Designing a nanobody against a DUF3775 protein

The target is a DUF3775 domain-containing protein from a Candidatus Melainabacteria bacterium, possibly just one domain of it.

Target sequence: MSVLKLTKTLDAEIVLEIIKLSDQSRNTERLMFQKLMTNQTQADAESPKRSLIDVLNSMSDEQVIELTALMWLGRGDYANETVKDAYLDALEVARKAFKREEVGYLVDKPLKAYLLKAMEFEADGAL

Its site combines the helical residues W72, R75, D89, E92, V93, K96, A97 and Y105 with the loop residues G76 to A79 and K109. The binder is a 124-residue nanobody, numbered sequentially rather than by an antibody scheme.

Starting sequence: QVQLVESGGGLVQAGGSLRLSCAASGRTLSTYTVGWFRQAPGKEREFVAAIQSLVSRTYYADSVKGRFTISRDNAKNTVYLQMNSLKPEDTAVYYCAATREPGAIRNPNYYDYWGQGTQVTVSS

Backbone model:
Amino acid sequence: MSVLKLTKTLDAEIVLEIIKLSDQSRNTERLMFQKLMTNQTQADAESPKRSLIDVLNSMSDEQVIELTALMWLGRGDYANETVKDAYLDALEVARKAFKREEVGYLVDKPLKAYLLKAMEFEADGAL
Amino acid sequence: QVQLVESGGGLVQAGGSLRLSCAASGRTLSTYTVGWFRQAPGKEREFVAAIQSLVSRTYYADSVKGRFTISRDNAKNTVYLQMNSLKPEDTAVYYCAATREPGAIRNPNYYDYWGQGTQVTVSS
Repeated sequence: MSVLKLTKTLDAEIVLEIIKLSDQSRNTERLMFQKLMTNQTQADAESPKRSLIDVLNSMSDEQVIELTALMWLGRGDYANETVKDAYLDALEVARKAFKREEVGYLVDKPLKAYLLKAMEFEADGAL
Repeated sequence: QVQLVESGGGLVQAGGSLRLSCAASGRTLSTYTVGWFRQAPGKEREFVAAIQSLVSRTYYADSVKGRFTISRDNAKNTVYLQMNSLKPEDTAVYYCAATREPGAIRNPNYYDYWGQGTQVTVSS
């Protein structure tokens, strides 16, 4: 498995689990909307989203701050001469903006797309 | 709800200077991140500079670092872009944009409010 070198407390295993849960949550929400349109019995659509929330809530404050910074890096908002310096810029903003309620902000973001992109930036060493 | 109006564009010789203004109405800009973007004909809109509300940091595209300075005057509800040592490559329509999206700086898709743009033309 790859190792995240940008983050100090958040490792690649946690990030990959978050990517998986976010993707499952968004897919389940799409399926529930289809079932409501067809009058079918509602699936247990809350399970993947609940699992994502539980993971995020179990993380330390610093882990959530680092995840947020990674997401903003992958979103394309931060650039610098190096990927590390771009991440550190995002991290400073994430720390100053941090509130524990940020879990609600993160749950509904397209975390798969952005976190995968951040991991590509680290692997490539280029933005 | 926020209306942004750019001004200060025009024709200038290479090596010259211009100051762009982005005046806001409807709401104060003090809690917004404000960015400048530019678009030349046939090119994609590109990031130029931003001033962030949360940490009061400024950000610049590499192509303008050392030549352009972004600043904010909250009393006038206005953001400025001072452009020095202008080059023909700086020719574009310049857009002011504002957002409250957490962490937004360079990604134009996360800016909610946009001005109509002001033309800057740098002759060789």

Every structure here is computed, and every effect on binding is a prediction, not a measurement. The binder's CDR2 loop (positions 52 to 59 at the interface) faces target Y78 and the stretch from D89 to A97, while CDR3 (100 to 110) lies against W72, R75 to A79 and Y105. Each trial is compared with the baseline, the best design so far, initially the starting sequence. All replacements are in the binder.

What do Y59W, R106W and N107T do in trial 1?

Prediction: a large loss. Both tryptophans keep the old packing, W59 on target Y78 and W106 on D77 to A79. However, the backbone hydrogen bonds from positions 106 and 107 to target D77 disappear, as does the bond from N107 to the target's R75 backbone, and T107 only grazes the loop. Retained packing apparently cannot make up for a looser CDR3.

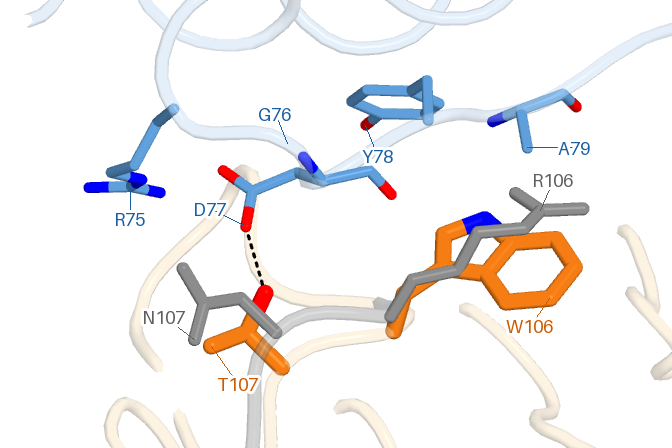
R106W and N107T beside target R75 to A79, with old side chains gray, new ones orange and target residues blue. The close-ups each come from a single predicted structure, whose polar contacts are dashed; the discussion ignores those that don't recur across predictions.

How does CDR2 take Q52L, R57K and Y59E in trial 2?

Prediction: the loss is large, and no reliable pose emerges. In the baseline, Q52 hydrogen-bonds to target Y78, Y59 packs against that ring, and R57 forms salt bridges with target D89 and E92. Leucine cannot make the hydrogen bond, and glutamate brings negative charge toward an acidic patch, so either might contribute.

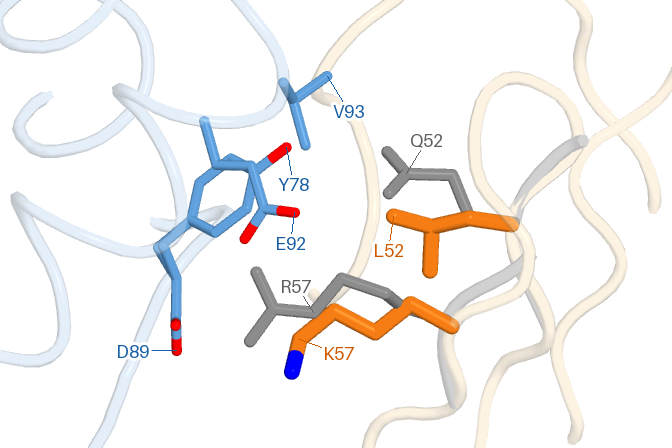
R57K and Q52L, laid onto the baseline pose, near target Y78, D89, E92 and V93.

What follows from R57I, R106H and Y110W in trial 3?

Prediction: a large loss, with the binder's placement uncertain. Isoleucine has no charge to pair with target D89 and E92. The other replacements alter R106, which lies along the target's D77 loop, and Y110, which packs on target R75 and hydrogen-bonds to Y114. Their shares cannot be separated.

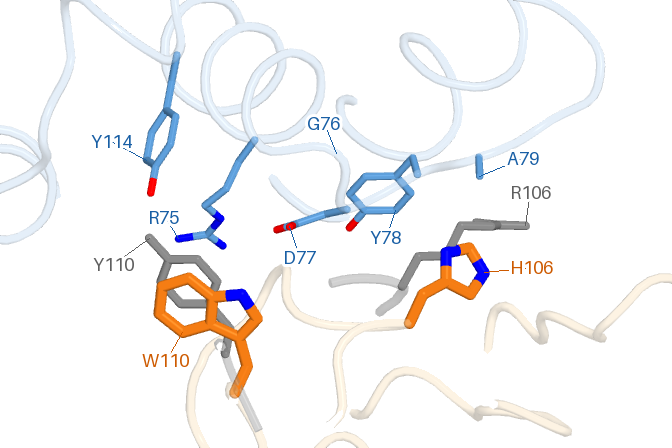
R106H and Y110W near target R75 to A79 and Y114.

How do V34L, E101D and Y110R fare in trial 4?

Prediction: they give a loss. Position 34, in CDR1, has no lasting target contact either way. The shorter D101 keeps the salt bridge to target R75 and the hydrogen bond to Y105, but gives up K109. R110 keeps tyrosine's contacts while placing a positive charge beside target R75, a plausible source of repulsion.

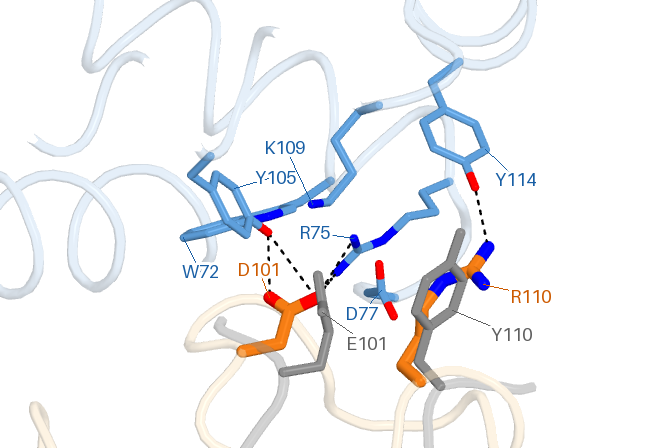
E101D and Y110R among target R75, Y105, K109 and Y114.

What happens with G103N, I105V and Y110H in trial 5?

Prediction: a large loss, without a dependable pose. The baseline's G103 hydrogen-bonds through its backbone to target Y78, and I105 packs on the same residue. Asparagine may crowd that close approach, while the smaller valine and histidine could cover less of target Y78 and R75.

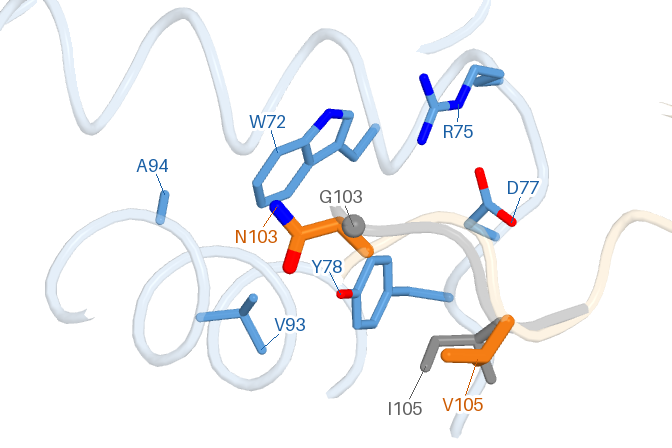
G103N and I105V, laid onto the baseline pose, near target W72, D77, Y78 and V93.

And P102G, G103R and N107Y in trial 6?

Prediction: this set brings a large loss and cannot be placed with confidence. Binder P102 normally rests on target W72 and Y105, and glycine removes both its packing surface and its rigidity. Bulky side chains also arrive at 103 and 107, where the baseline hydrogen-bonds closely to the target. Any of these could upset CDR3.

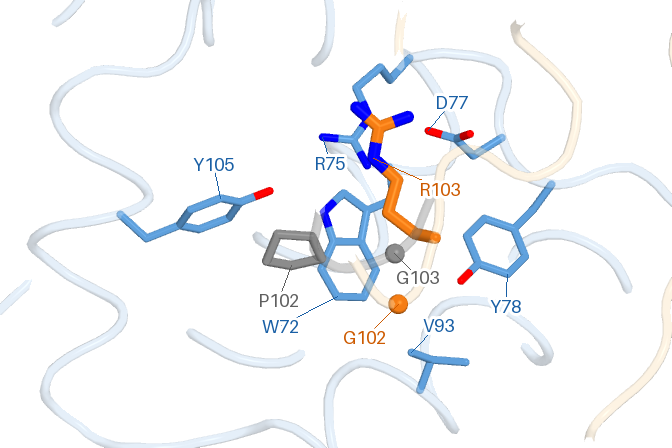
G103R and P102G, laid onto the baseline pose, near target W72, R75, Y78 and Y105.

What is the effect of A104S, I105V and R106K in trial 7?

Prediction: a large loss, with no trustworthy pose. A104 only brushes target R75 and D77, whereas I105 and R106 make backbone hydrogen bonds to D77 and pack on Y78. The replacements are chemically mild, and the old contacts do not explain so large an effect.

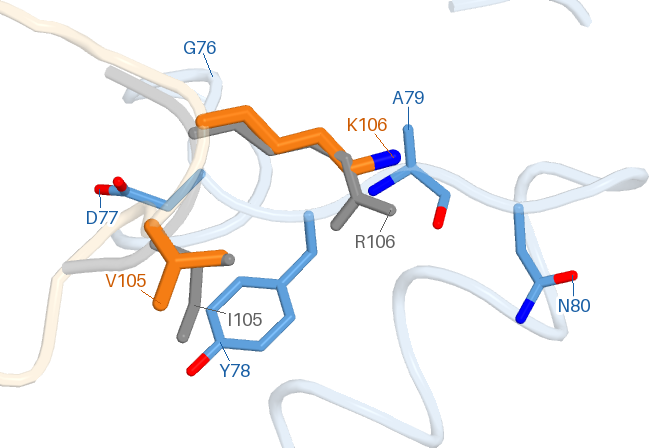
R106K and I105V, laid onto the baseline pose, beside target G76 to N80.

Where do Q52L, R106H and Y110F lead in trial 8?

Prediction: to a large loss and an unresolved pose. Leucine and phenylalanine lack the polar groups that bond to target Y78 and Y114, and histidine is shorter than the arginine lying along D77 to A79. Q52L and R106H have each appeared in an earlier loss, but never alone.

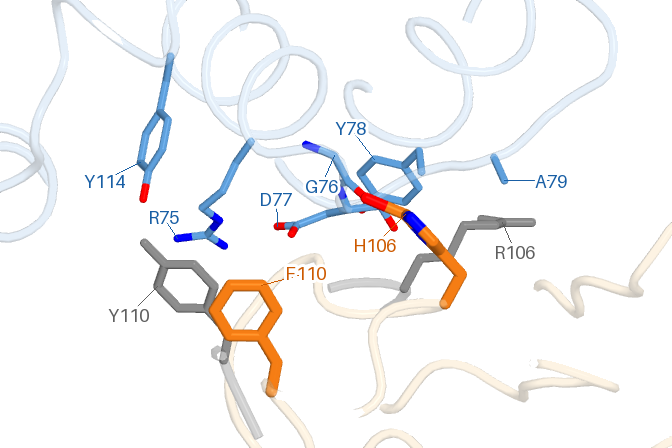
R106H and Y110F near target R75 to A79 and Y114.

What comes of R100W, E101D and Y110L in trial 9?

Prediction: a loss. W100 packs on target Y105, where arginine had no stable contact. D101 again holds target R75 and Y105 but not K109, and L110 stays on R75 without bonding to Y114. Binder P102 loses its backbone hydrogen bonds to target W72 and R75. The added aromatic contact does not yield a net benefit in this combination.

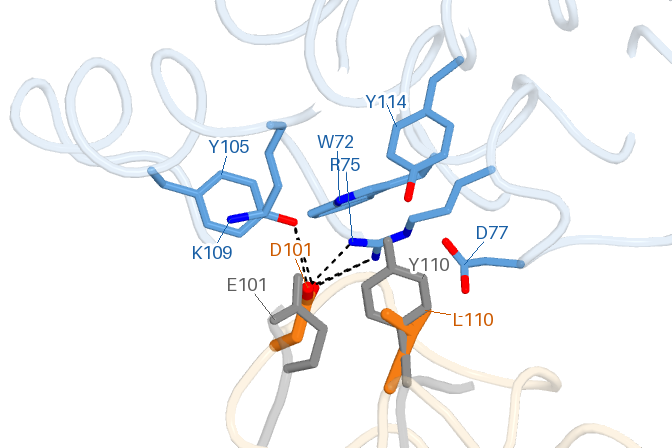
E101D and Y110L among target R75, Y105, K109 and Y114.

How does the binder respond to Q52F, I105L and R106G in trial 10?

Prediction: with a large loss and no convincing pose. Glycine removes the side chain that covers target D77 to A79. Phenylalanine cannot supply Q52's hydrogen bond and leucine reshapes the packing at 105, so all three replacements change the surroundings of target Y78.

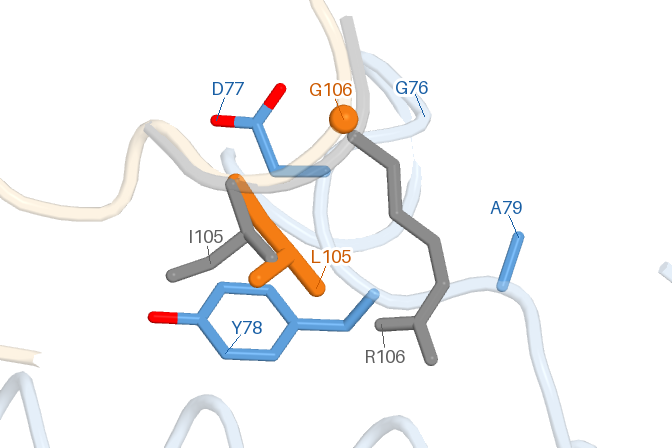
R106G and I105L beside target G76 to A79.

What about V55L, A104S and R106S in trial 11?

Prediction: the result is a large loss, the pose undetermined. Leucine enlarges a residue that packs on target K96, and serine at 106 is probably too short to cover the D77 loop. Every set that replaces R106 so far gives a predicted loss, which suggests, without isolating it, that arginine suits this spot.

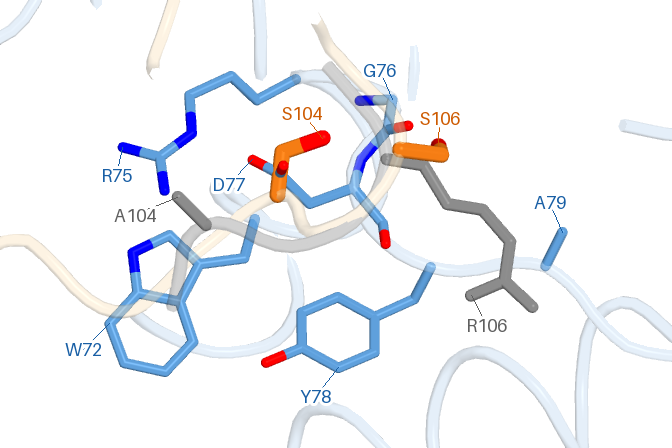
R106S and A104S, laid onto the baseline pose, near target W72 and R75 to A79.

What do E101D, I105T and N107L bring in trial 12?

Prediction: a gain, and all three enter the baseline. T105 keeps isoleucine's backbone bond to target D77 and its packing on Y78, and adds a side-chain hydrogen bond to the D77 backbone. L107 trades asparagine's hydrogen bonds for packing along target R75, G76 and D77. D101 holds target R75 and packs on Y105, releasing K109, while P102 loses its backbone bonds and reaches target A97.

Since E101D also appears in two predicted losses, the new hydroxyl at 105 and the packing at 107 are plausible sources of the gain, though neither is tested alone.

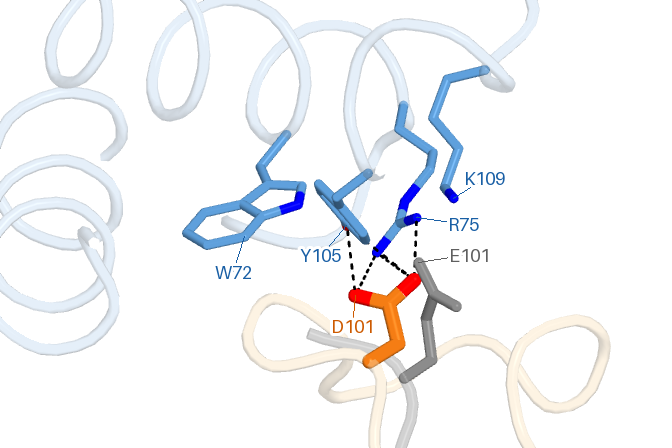
E101D among target W72, R75, Y105 and K109.

How do V55P, R57T and Y59H compare with the new baseline in trial 13?

Prediction: a large loss, with no secure placement. Threonine cannot reproduce R57's salt bridges to target D89 and E92. Proline constrains the backbone where V55 packs on target V93 and K96, and histidine offers Y78 a smaller ring. Together they probably undo CDR2's hold.

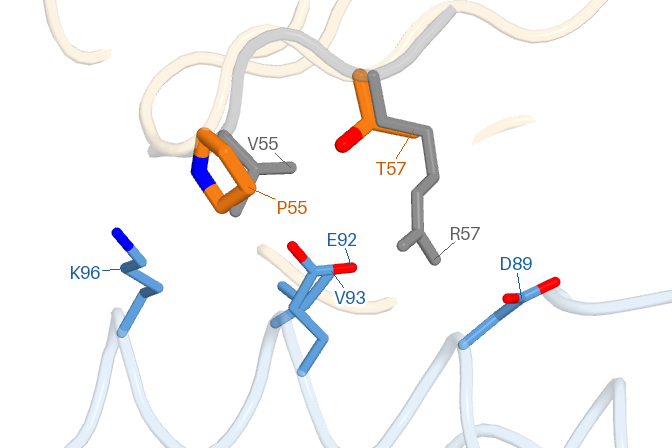
V55P and R57T, laid onto the baseline pose, near target D89, E92, V93 and K96.

What do Q52Y, Y59W and G103P change in trial 14?

Prediction: they cause a large loss and leave the pose in doubt. All three original residues contact target Y78, Q52 and G103 through hydrogen bonds and Y59 through packing. Larger rings may crowd it, and proline both restricts the backbone and removes its amide hydrogen.

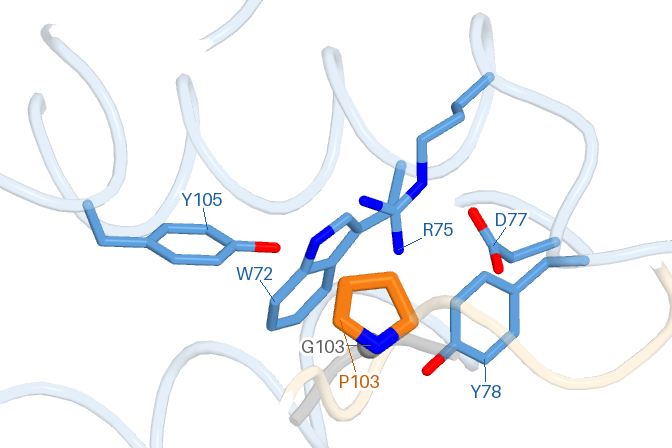
G103P, laid onto the baseline pose, near target W72, R75, D77, Y78 and Y105.

How do T33N, S53R and Y110L turn out in trial 15?

Prediction: a gain, so the baseline takes all three. Positions 33 in CDR1 and 53 in CDR2 make no persistent target contact before or after. L110 packs on target R75 and forgoes the bond to Y114, while binder Q52 shifts from bonding with target Y78 to packing on V93.

These contacts do not explain the gain, which may be indirect. With E101D and Y110L now both accepted, R100W becomes a suspect in trial 9, although the rest of the sequence differs.

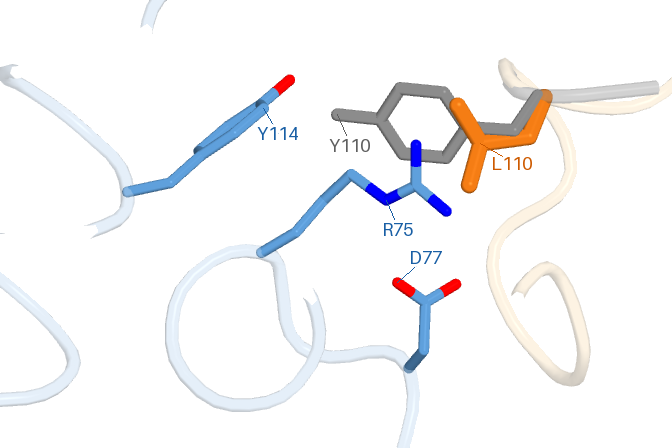
Y110L beside target R75, D77 and Y114.

What results from Q52W, V55K and Y59V in trial 16?

Prediction: a large loss, lacking a credible pose. Tryptophan may be too bulky where Q52 meets target V93. Lysine replaces a compact contact on target E92 and V93 with a long, charged chain near K96, and valine removes the ring that lies on Y78.

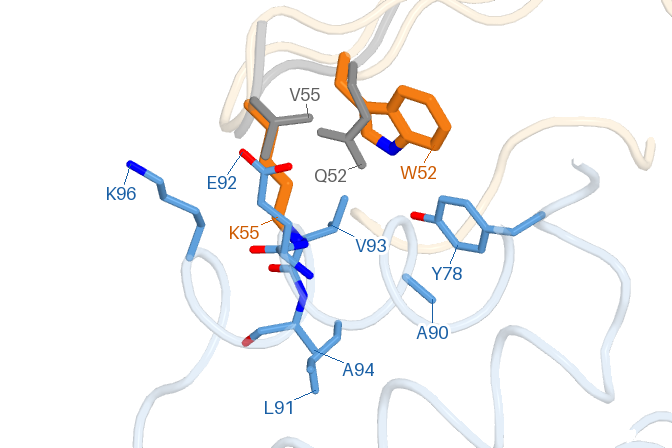
V55K and Q52W, laid onto the baseline pose, near target Y78, E92, V93 and K96.

How do R57Y, Y59F and G103A perform in trial 17?

Prediction: the set produces a large loss. Y57 packs on target D89 and hydrogen-bonds to E92, but the salt bridges are gone. F59 still packs on target Y78. A103 touches target W72 and Y78 yet loses glycine's backbone bond, and binder T105 slips off Y78. Even a methyl group at 103 may displace the loop, though the lost charge at 57 could matter as much.

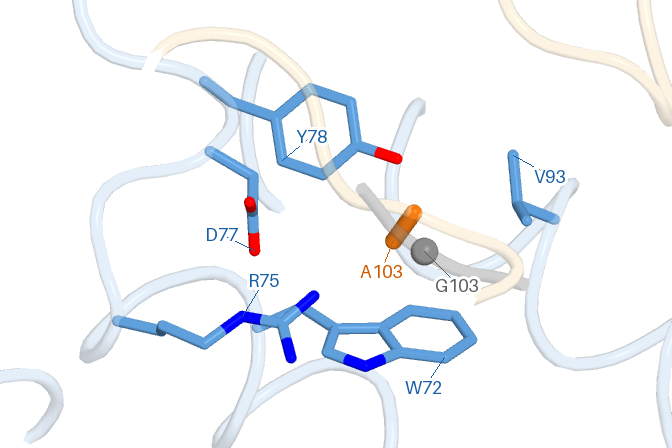
G103A among target W72, R75, D77, Y78 and V93.

What is the outcome of V55T, G103V and L107I in trial 18?

Prediction: a large loss. T55 packs on target E92 and K96 rather than V93, and I107 no longer reaches R75. V103 presses on target W72 and V93 without the backbone bond to Y78. Binder D101 leaves target Y105 and approaches the like-charged D77. As with alanine, a side chain at 103 seems to push CDR3 out of place.

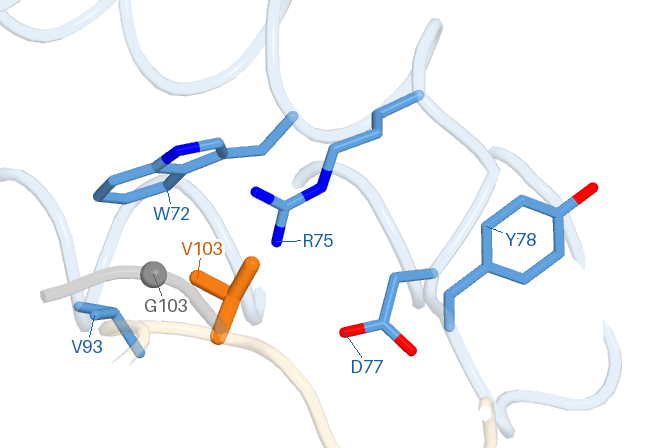
G103V among target W72, R75, D77, Y78 and V93.

The best design overall comes from trial 15 and carries T33N, S53R, E101D, I105T, N107L and Y110L. It shows a large predicted gain over the start, with a confidently modelled interface.

Final sequence: QVQLVESGGGLVQAGGSLRLSCAASGRTLSTYNVGWFRQAPGKEREFVAAIQRLVSRTYYADSVKGRFTISRDNAKNTVYLQMNSLKPEDTAVYYCAATRDPGATRLPNLYDYWGQGTQVTVSS

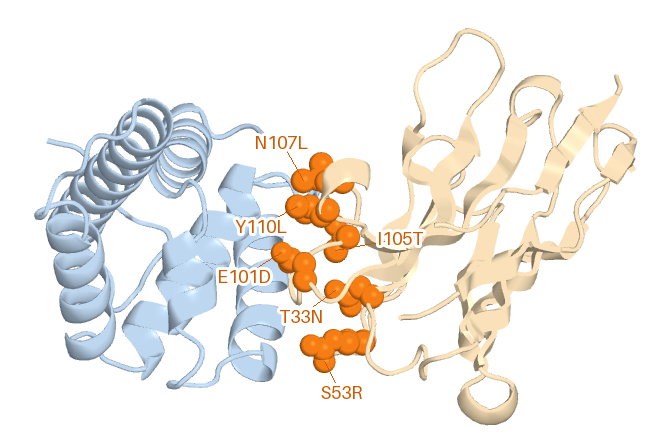
The whole final complex, with the target pale blue, the binder pale orange and side chains that differ from the start as orange spheres.

What does this target want from a binder? In CDR2, the predictions favor arginine at 57 against target D89 and E92, tyrosine at 59 on Y78, and modest side chains, Q52, L54 and V55, along the helix bearing V93, K96 and A97.

In CDR3, they favor an acid at 101 for target R75, proline at 102 on W72 and Y105, and glycine at 103, whose backbone bonds to Y78. Threonine at 105 supplies a hydroxyl for the target's D77 backbone, arginine at 106 lies on D77, and leucines at 107 and 110 pack against R75.

The predictions argue against any side chain at 103, against replacing R57 or R106, against bulky rings at 52, and against positive charge at 110 beside target R75. Because every trial combines replacements, each of these preferences is an inference from recurring patterns and modelled contacts.